Researcher: The target is an MmcQ/YjbR family DNA-binding protein from Pseudoduganella ginsengisoli: MNIEELKQWLRGFPEALETLHSEPTNILTYKVGGKTFAYFKTSEPERWRFSFRTTPDRFLELTGMPGVKPARYMGRYHWVTIVRVAQFQEDYLRELVQWSYDKALSQLSKAKQRAIGADSEAGQQ

The starting design is a 69-residue minibinder: QEPMSEEELLERMKQEFLEMVFLLYIVEGPEAVEALFAGEDDPELYRFMLELFEEFMEEYRRRRRRRRR

Here is the predicted structure of the unmutated complex.
């Protein structure tokens, strides 16, 4: 999966909002209901490194793999960074990112969760 | 290659601090920023961190308002 394909897939999550943040962070975030579930770095030398949230157990497994690191400043919250997305196994990446989205969704109020579900169904009709 | 001046080092430290705080805020939310500040025992450093954060938030908000025009 290349970066453009990954961006398109991330925009396809229900009610996902893509936002570019300039200095000081230089990240491209994907949020649902104001909760971030993934982001890219947009500045050198780390441009297009990709980050998302994991469980504590999965964090330990992933950060032991080549090309996977604790996300800078975010490791205590179990965010990981994939250094080269194109070299990561695609089906596994999709599974991991789906969990991060589901976690973000679960942190919203029940009313927001229902509203997002209703909007998704309407958009498919 | 020449070592950084003291002024360059201080400016780099400010930029790294701002990157960290804004990343915590944007990605995890305000509670993560509060936890960071609550862990700081030095009252002078705490005040410096808050002043720097608030100054940058004002500049950030001004940039957003200009884009919307």
């Amino acid at each position: 999966m290349n970066i453009e394909e990954l961006k398109q897939w991330l925009r396809g999550f229900p009610e996902a909002l893509e936002t570019l943040h300039s200095e000081p962070t230089n990240i491209l975030t994907y949020k649902v209901g104001g909760k971030t579930f993934a982001y890219f770095k947009t500045s050198e030398p780390e441009r297009w490194r990709f980050s998302f949230r994991t469980t504590p157990d999965r964090f330990l497994e992933l950060t032991g793999m080549p090309g996977v690191k604790p996300a800078r400043y975010m490791g205590r919250y179990h965010w990981v960074t994939i250094v080269r997305v194109a070299q990561f196994q695609e089906d596994y990446l999709r599974e991991l990112v789906q969990w991060s989205y589901d976690k973000a969704l679960s942190q919203l109020s029940k009313a927001k969760q229902r509203a997002i579900g209703a909007d998704s169904e309407a958009g498919q009709q | 290659q020449e070592p950084m001046s003291e002024e360059e080092l201080l400016e780099r430290m400010k930029q790294e601090f701002l990157e960290m705080v804004f990343l915590l805020y944007i990605v995890e939310g305000p509670e993560a920023v509060e936890a960071l500040f609550a862990g700081e025992d030095d009252p002078e450093l705490y005040r410096f961190m808050l002043e720097l954060f608030e100054e940058f938030m004002e500049e950030y908000r001004r940039r957003r308002r200009r884009r919307r025009r």

How does it sit?

Modeller: Its first helix supplies most of the interface. Binder Leu18 and Phe22 rest on target Pro24, while binder Leu23, Leu24 and Val27 gather around target Met74. Binder Glu19 and Glu28 form salt bridges with target Lys41 and Arg53, respectively. These structures and all binding outcomes are computed, not measured. Replaced residues are always the binder's, and the partners they touch are the target's.

Researcher: Take glutamate in place of Ala35, which grazes Tyr77, and asparagine in place of Arg69, which has no steady partner. Is binding increased, decreased or unchanged?

Modeller: Increased, in the prediction, so this becomes the working design. Glu35 forms a salt bridge with Arg76 and a hydrogen bond with Tyr77, while Asn69 stays unengaged. The new polar contacts are a plausible reason, though neither change is tested alone.

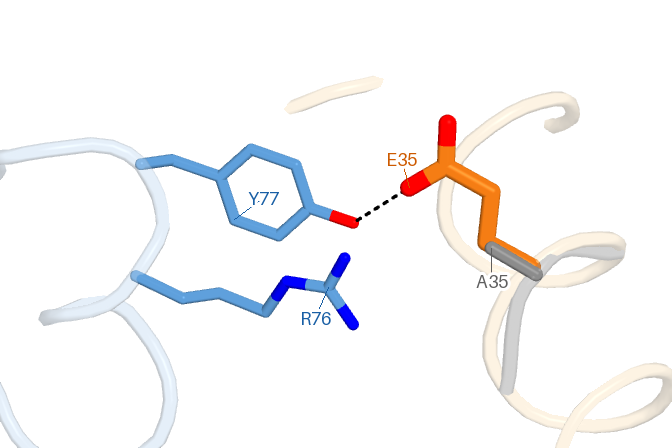
Glutamate in place of Ala35 near target Arg76 and Tyr77, with the old side chain gray, the new orange and target residues blue. Here and below, any dashes link polar atoms that lie close in one sampled model; a bond that most other predictions lack is treated as absent in the text.

Researcher: How does threonine in place of Leu23, with valine in place of Ile26, stack up? Leu23 touches Ile27, Tyr39, Tyr73 and Met74; Ile26 rests on His21.

Modeller: Roughly level in predicted binding, so neither is kept. Thr23 retains only Tyr73 and Met74, while Val26 adds target Ile27, perhaps compensating. Its backbone still hydrogen-bonds to Lys31 and Thr36.

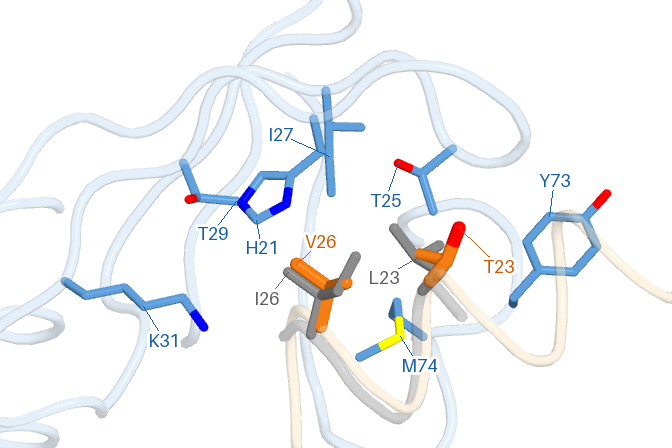
Threonine in place of Leu23 and valine in place of Ile26, near target His21, Ile27, Tyr73 and Met74.

Researcher: Leu24 lies against Met74 and Tyr77, and Ala32 against Tyr77. Would alanine in place of Leu24 and isoleucine in place of Ala32 be a step backward?

Modeller: Yes, predicted binding worsens. Ala24 hardly reaches Met74, Ile32 stays on Tyr77, and binder Glu35 loses its salt bridge. Extra bulk at position 32 may disturb that region, but the changes aren't separated.

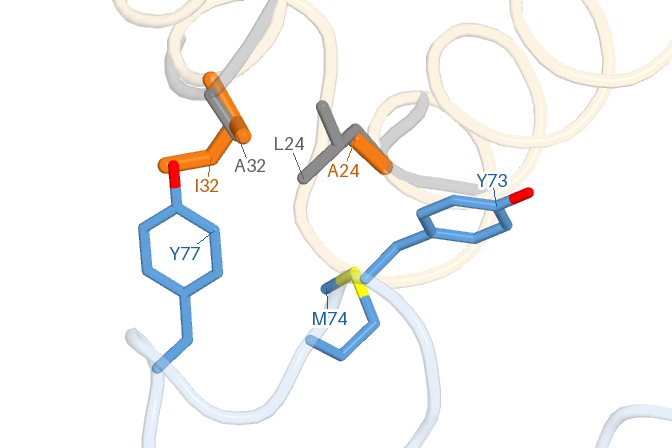
Alanine in place of Leu24 and isoleucine in place of Ala32, near target Met74 and Tyr77.

Researcher: Glu28 pairs with Arg53 and hydrogen-bonds to Trp79. With glutamine in place of Glu28, and asparagine in place of Ala32 on Tyr77, is the binder less sticky?

Modeller: Yes, less sticky in the model. Gln28 keeps the hydrogen bond and Asn32 still meets Tyr77, but a neutral amide cannot form the salt bridge. Binder Glu35 also loses its bond to Tyr77, and either loss could matter.

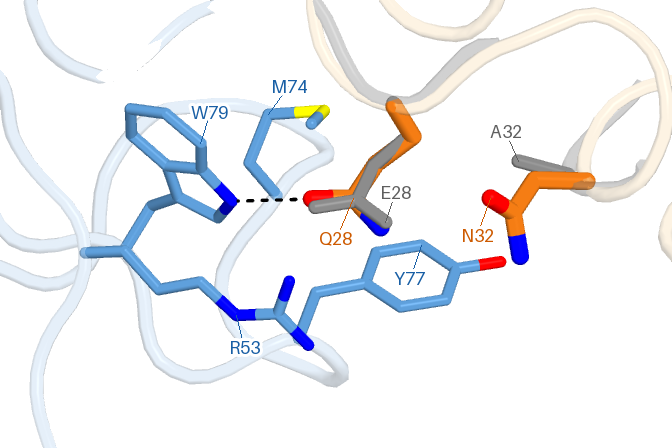
Glutamine in place of Glu28 and asparagine in place of Ala32, near target Arg53, Tyr77 and Trp79.

Researcher: How does the mutant with methionine in place of Leu18 and glutamine in place of Glu19 fare? Leu18 touches Pro24, and Glu19 now pairs with both Lys41 and Arg72.

Modeller: It is predicted to fare worse. Both new side chains only skim the target. Losing the salt bridges probably outweighs any relief from moving a negative charge away from target Glu46.

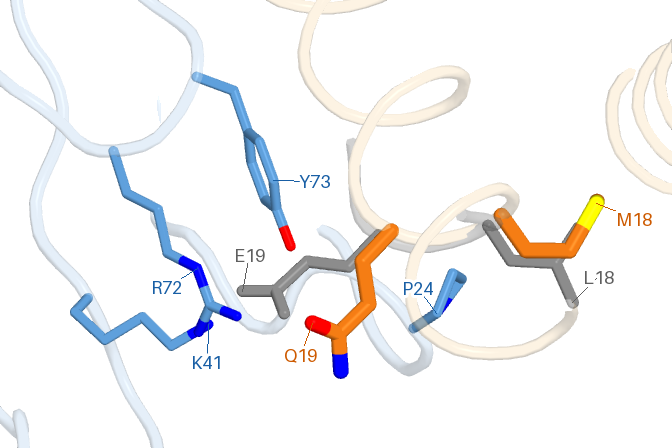
Methionine in place of Leu18 and glutamine in place of Glu19, near target Pro24, Lys41 and Arg72.

Researcher: Assume methionine in place of Phe22, on Pro24, and threonine in place of Leu23, in the patch around Met74. Is binding predicted to drop?

Modeller: No, it's predicted to rise, and both join the working design. Met22 keeps Pro24, and Thr23 keeps Tyr73 and Met74. New hydrogen bonds link binder Glu19 to Tyr73 and binder Val27's backbone to Thr36. Both also appear in the earlier threonine mutant that stays level, so contacts don't fully explain the gain.

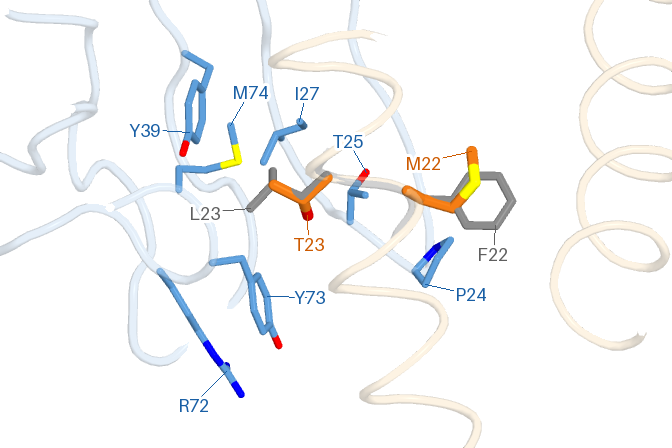
Methionine in place of Phe22 and threonine in place of Leu23, near target Pro24, Tyr73 and Met74.

Researcher: Classify valine in place of Leu18, serine in place of Thr23 and tyrosine in place of Arg63. Leu18 meets Pro24, Thr23 meets Tyr73 and Met74, and Arg63 brushes Ser22 and Glu23.

Modeller: Predicted binding decreases. Val18 holds Pro24, but Ser23 makes only glancing contact and Tyr63 nothing steady. Threonine's lost methyl group may matter, as may binder Glu19's lost bridge to Arg72.

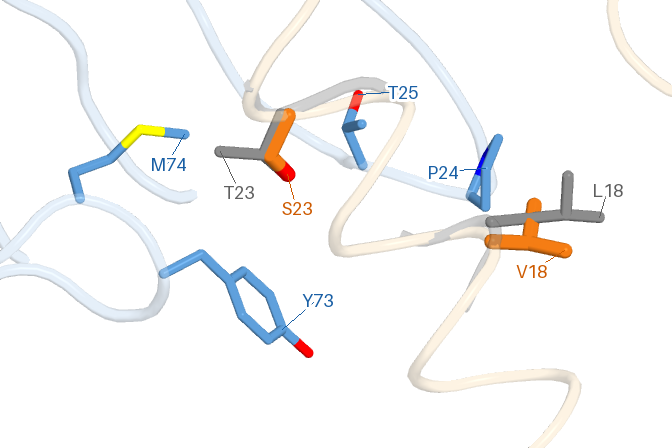
Valine in place of Leu18 and serine in place of Thr23, near target Pro24, Tyr73 and Met74.

Researcher: Val27 nestles among Thr36, Tyr39, Met74 and Trp79, while Arg64 has no steady partner. How does isoleucine in place of Val27, with tyrosine in place of Arg64, compare?

Modeller: About level with the working design, as modelled, so neither is kept. The isoleucine reaches target Ile27 but loses the backbone bond to Thr36, possibly an even trade. Tyr64 finds no partner.

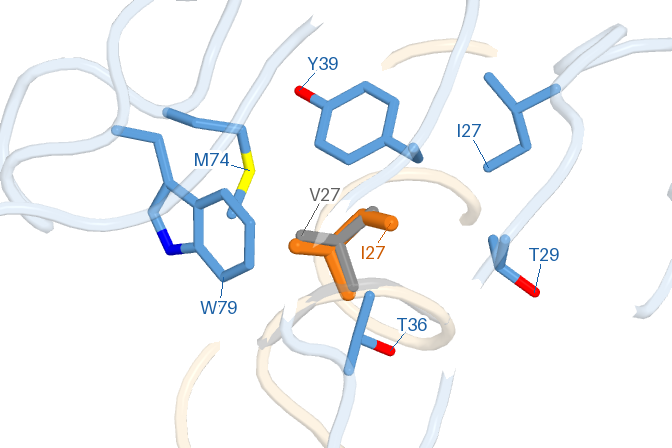
Isoleucine in place of Val27, near target Ile27, Thr36 and Tyr39.

Researcher: Would isoleucine in place of Val27 be a setback alongside threonine in place of Leu36, which is unengaged, and lysine in place of Arg63, which brushes Ser22 and Glu23?

Modeller: Yes, computed binding worsens. The isoleucine sits as before, and neither other new residue holds the target. Contacts explain little here, though threonine may suit the second helix less than leucine does.

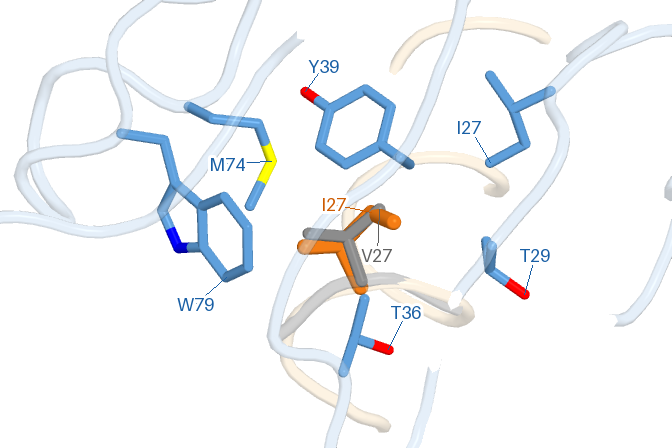
Isoleucine in place of Val27, near target Tyr39, Met74 and Trp79.

Researcher: Does isoleucine in place of Val27, in that same pocket, make the binder less sticky when paired with leucine in place of Met57, which lacks steady target contact?

Modeller: Yes, less sticky by prediction. The isoleucine again reaches target Ile27 and loses the backbone bond, and Leu57 stays unengaged. The contacts don't show why this pairing falls behind.

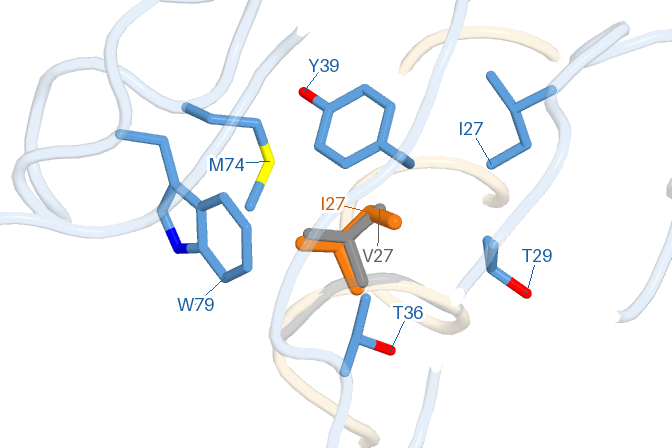
Isoleucine in place of Val27, near target Ile27, Thr36 and Met74.

Researcher: How do lysine in place of Glu19, isoleucine in place of Ala32 and arginine in place of Glu35 fare? Glu19 pairs with Lys41 and Arg72, Ala32 touches Tyr77, and Glu35 pairs with Arg76.

Modeller: Worse, the model predicts. Lys19 rests on Pro24 and Tyr73, and Ile32 on Tyr77, but Arg35 disengages and those salt bridges vanish. Positive side chains probably suit these positive target patches poorly.

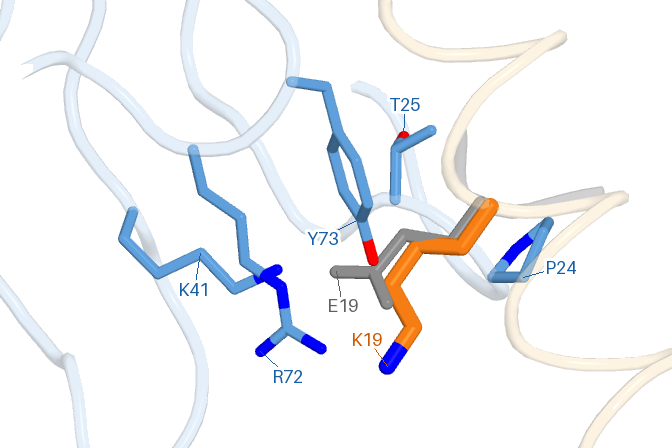
Lysine in place of Glu19, near target Lys41, Arg72 and Tyr73.

Researcher: Suppose alanine in place of Leu18, leucine in place of Val21 and serine in place of Phe56. Leu18 and Phe56 lie on Pro24; Val21 has no steady partner. Does predicted binding drop?

Modeller: No, it's predicted to rise, and all three enter the working design. Ala18 still touches Pro24, while Leu21 and Ser56 make no lasting contact. No new interaction explains the gain.

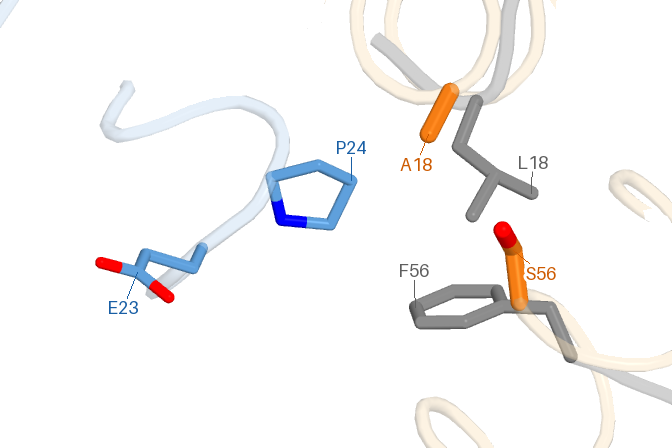
Alanine in place of Leu18 and serine in place of Phe56, near target Glu23 and Pro24.

Researcher: Classify aspartate in place of Glu16, methionine in place of Glu19 and isoleucine in place of Val27. Both glutamates pair with Arg72, Glu19 also with Lys41, and Val27 sits by Tyr39.

Modeller: Predicted binding is greatly decreased. Asp16 keeps its bridge and the isoleucine its pocket. Met19 lies against Pro24, Thr25 and Tyr73 without glutamate's salt bridges or hydrogen bond, a likely cost, though not isolated.

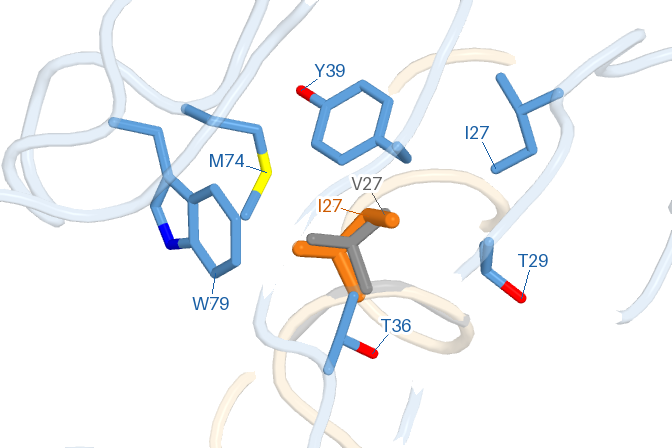
Isoleucine in place of Val27, near target Thr36, Tyr39 and Trp79.

Researcher: Where does methionine in place of Glu16, with tryptophan in place of Leu24, stand? Glu16 pairs with Arg72, and Leu24 covers Met74 and Tyr77.

Modeller: Behind the working design, as computed. Met16 trades the bridge for contact with Tyr73. Trp24 adds Arg76 and a bond to Tyr73's backbone, but binder Thr23 loses Tyr73 and binder Glu35 its bond to Tyr77. The large ring may displace its neighbours.

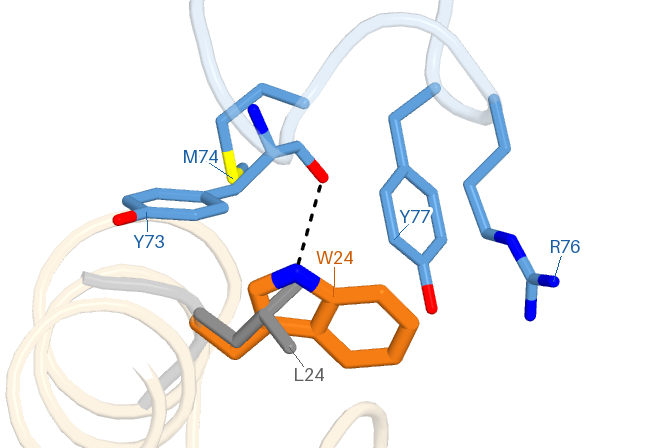
Tryptophan in place of Leu24, near target Tyr73, Met74, Arg76 and Tyr77.

Researcher: Would isoleucine in place of Met22, arginine in place of Glu28 and phenylalanine in place of Tyr60 be a step backward? Met22 touches Pro24, Glu28 holds Arg53 and Trp79, and Tyr60 grazes His21.

Modeller: Yes, predicted binding worsens sharply. Ile22 adds Thr25 and Phe60 still grazes His21. Arg28 loses both polar links and puts positive charge beside Arg53, which probably repels it.

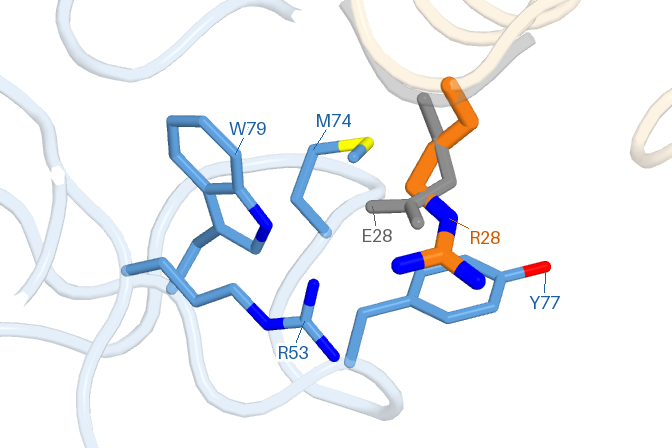
Arginine in place of Glu28, near target Arg53 and Trp79.

Researcher: Is the binder less sticky with isoleucine in place of Glu16, alanine in place of Leu24 and histidine in place of Tyr60? Their partners are still Arg72, then Met74 and Tyr77, then faintly His21.

Modeller: No, about equally sticky in the model, and the working design stands. Ile16, Ala24 and His60 only brush Tyr73, Met74 and His21, respectively. Glu16's bridge and Leu24's packing therefore seem dispensable here.

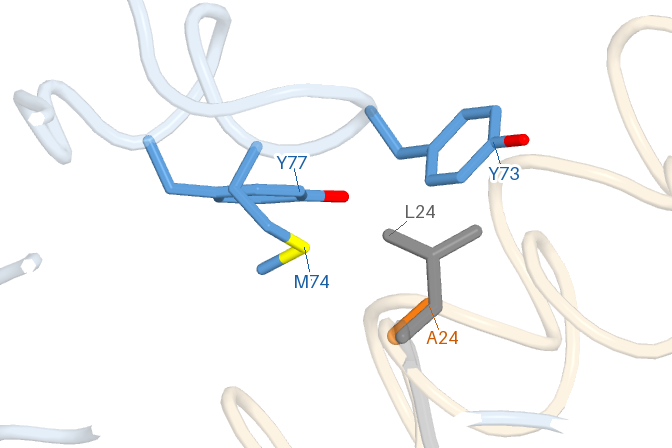
Alanine in place of Leu24, near target Met74 and Tyr77.

Researcher: How does phenylalanine in place of Ala32, on Tyr77, fare with leucine in place of Tyr60, at the edge of His21?

Modeller: Far worse, by prediction. Phe32 meets Tyr77 and Leu60 reaches Pro24, but binder Glu35 loses its bond to Tyr77 and binder Ala18 loses Pro24. Either newcomer may be crowding an existing contact.

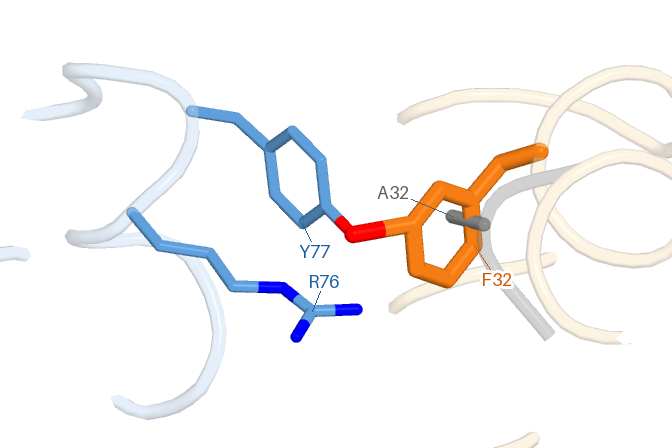
Phenylalanine in place of Ala32, near target Arg76 and Tyr77.

Researcher: Assume leucine in place of Ala32, on Tyr77, and glutamine in place of Arg63, now hydrogen-bonded to Ser22 and Glu23's backbone. Is binding expected to drop?

Modeller: Yes, it's predicted to drop. Gln63 keeps only Ser22. Leu32 touches Tyr77, while binder Glu28 loses its packing there and binder Glu35 its hydrogen bond, again suggesting crowding.

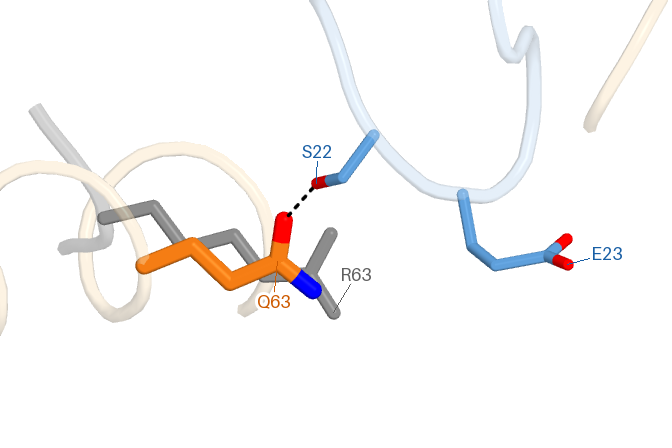
Glutamine in place of Arg63, near target Ser22 and Glu23.

Researcher: Classify glutamine in place of Thr23, tryptophan in place of Ile26 and methionine in place of Val27. Thr23 and Val27 flank Met74, while Ile26 touches His21 and bonds through its backbone to Lys31 and Thr36.

Modeller: Computed binding is greatly decreased. Gln23 bonds to Tyr39, Trp26 spreads onto Thr25 and Ile27, and Met27 keeps the pocket. However, backbone bonds from position 26 to Lys31 and position 27 to Thr36 disappear, perhaps because larger side chains prop the helix end away.

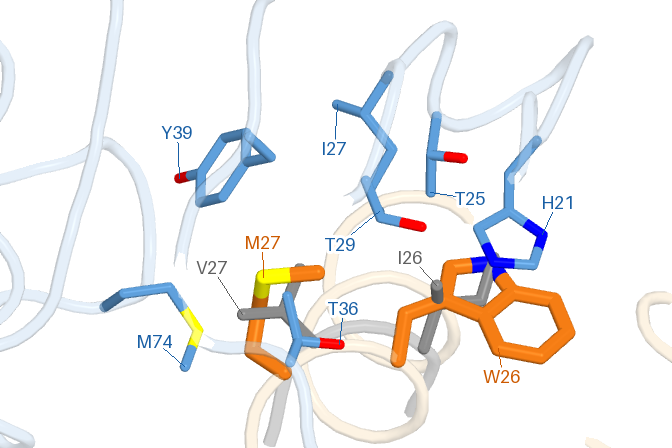
Tryptophan in place of Ile26 and methionine in place of Val27, near target His21, Thr36 and Tyr39.

Researcher: Which design is best overall?

Modeller: The working design, predicted to bind far better than the start: QEPMSEEELLERMKQEFAEMLMTLYIVEGPEAVEELFAGEDDPELYRFMLELFEESMEEYRRRRRRRRN

It carries Ala18, Leu21, Met22, Thr23, Glu35, Ser56 and Asn69.

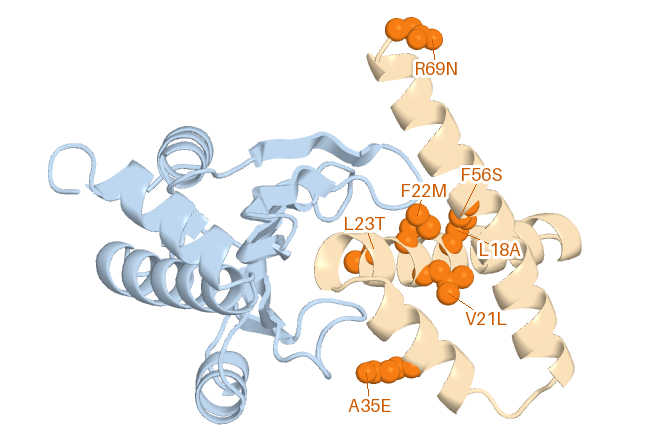
The final complex, with the target pale blue, the binder pale orange and side chains that differ from the start as orange spheres.

Researcher: What does this target want from a binder?

Modeller: The predictions favor acidic side chains around a compact, mostly nonpolar centre. Binder Glu19 faces Lys41 and Arg72, Glu28 faces Arg53 and Trp79, and Glu35 faces Arg76 and Tyr77. Every mutant that neutralizes or reverses one of these charges falls behind, although changes always come in groups, so individual roles are inferred.

In the centre, they favor binder Met22 on Pro24, Thr23 on Tyr73 and Met74, and modest branched residues at 26 and 27, with backbones close to target Lys31 and Thr36. Binder positions 16 and 24 look more forgiving. The predictions argue against tryptophan at 24, against enlarging 23, 26 and 27 together, and against anything bigger than alanine at 32, where added bulk repeatedly accompanies the loss of a neighbouring polar contact.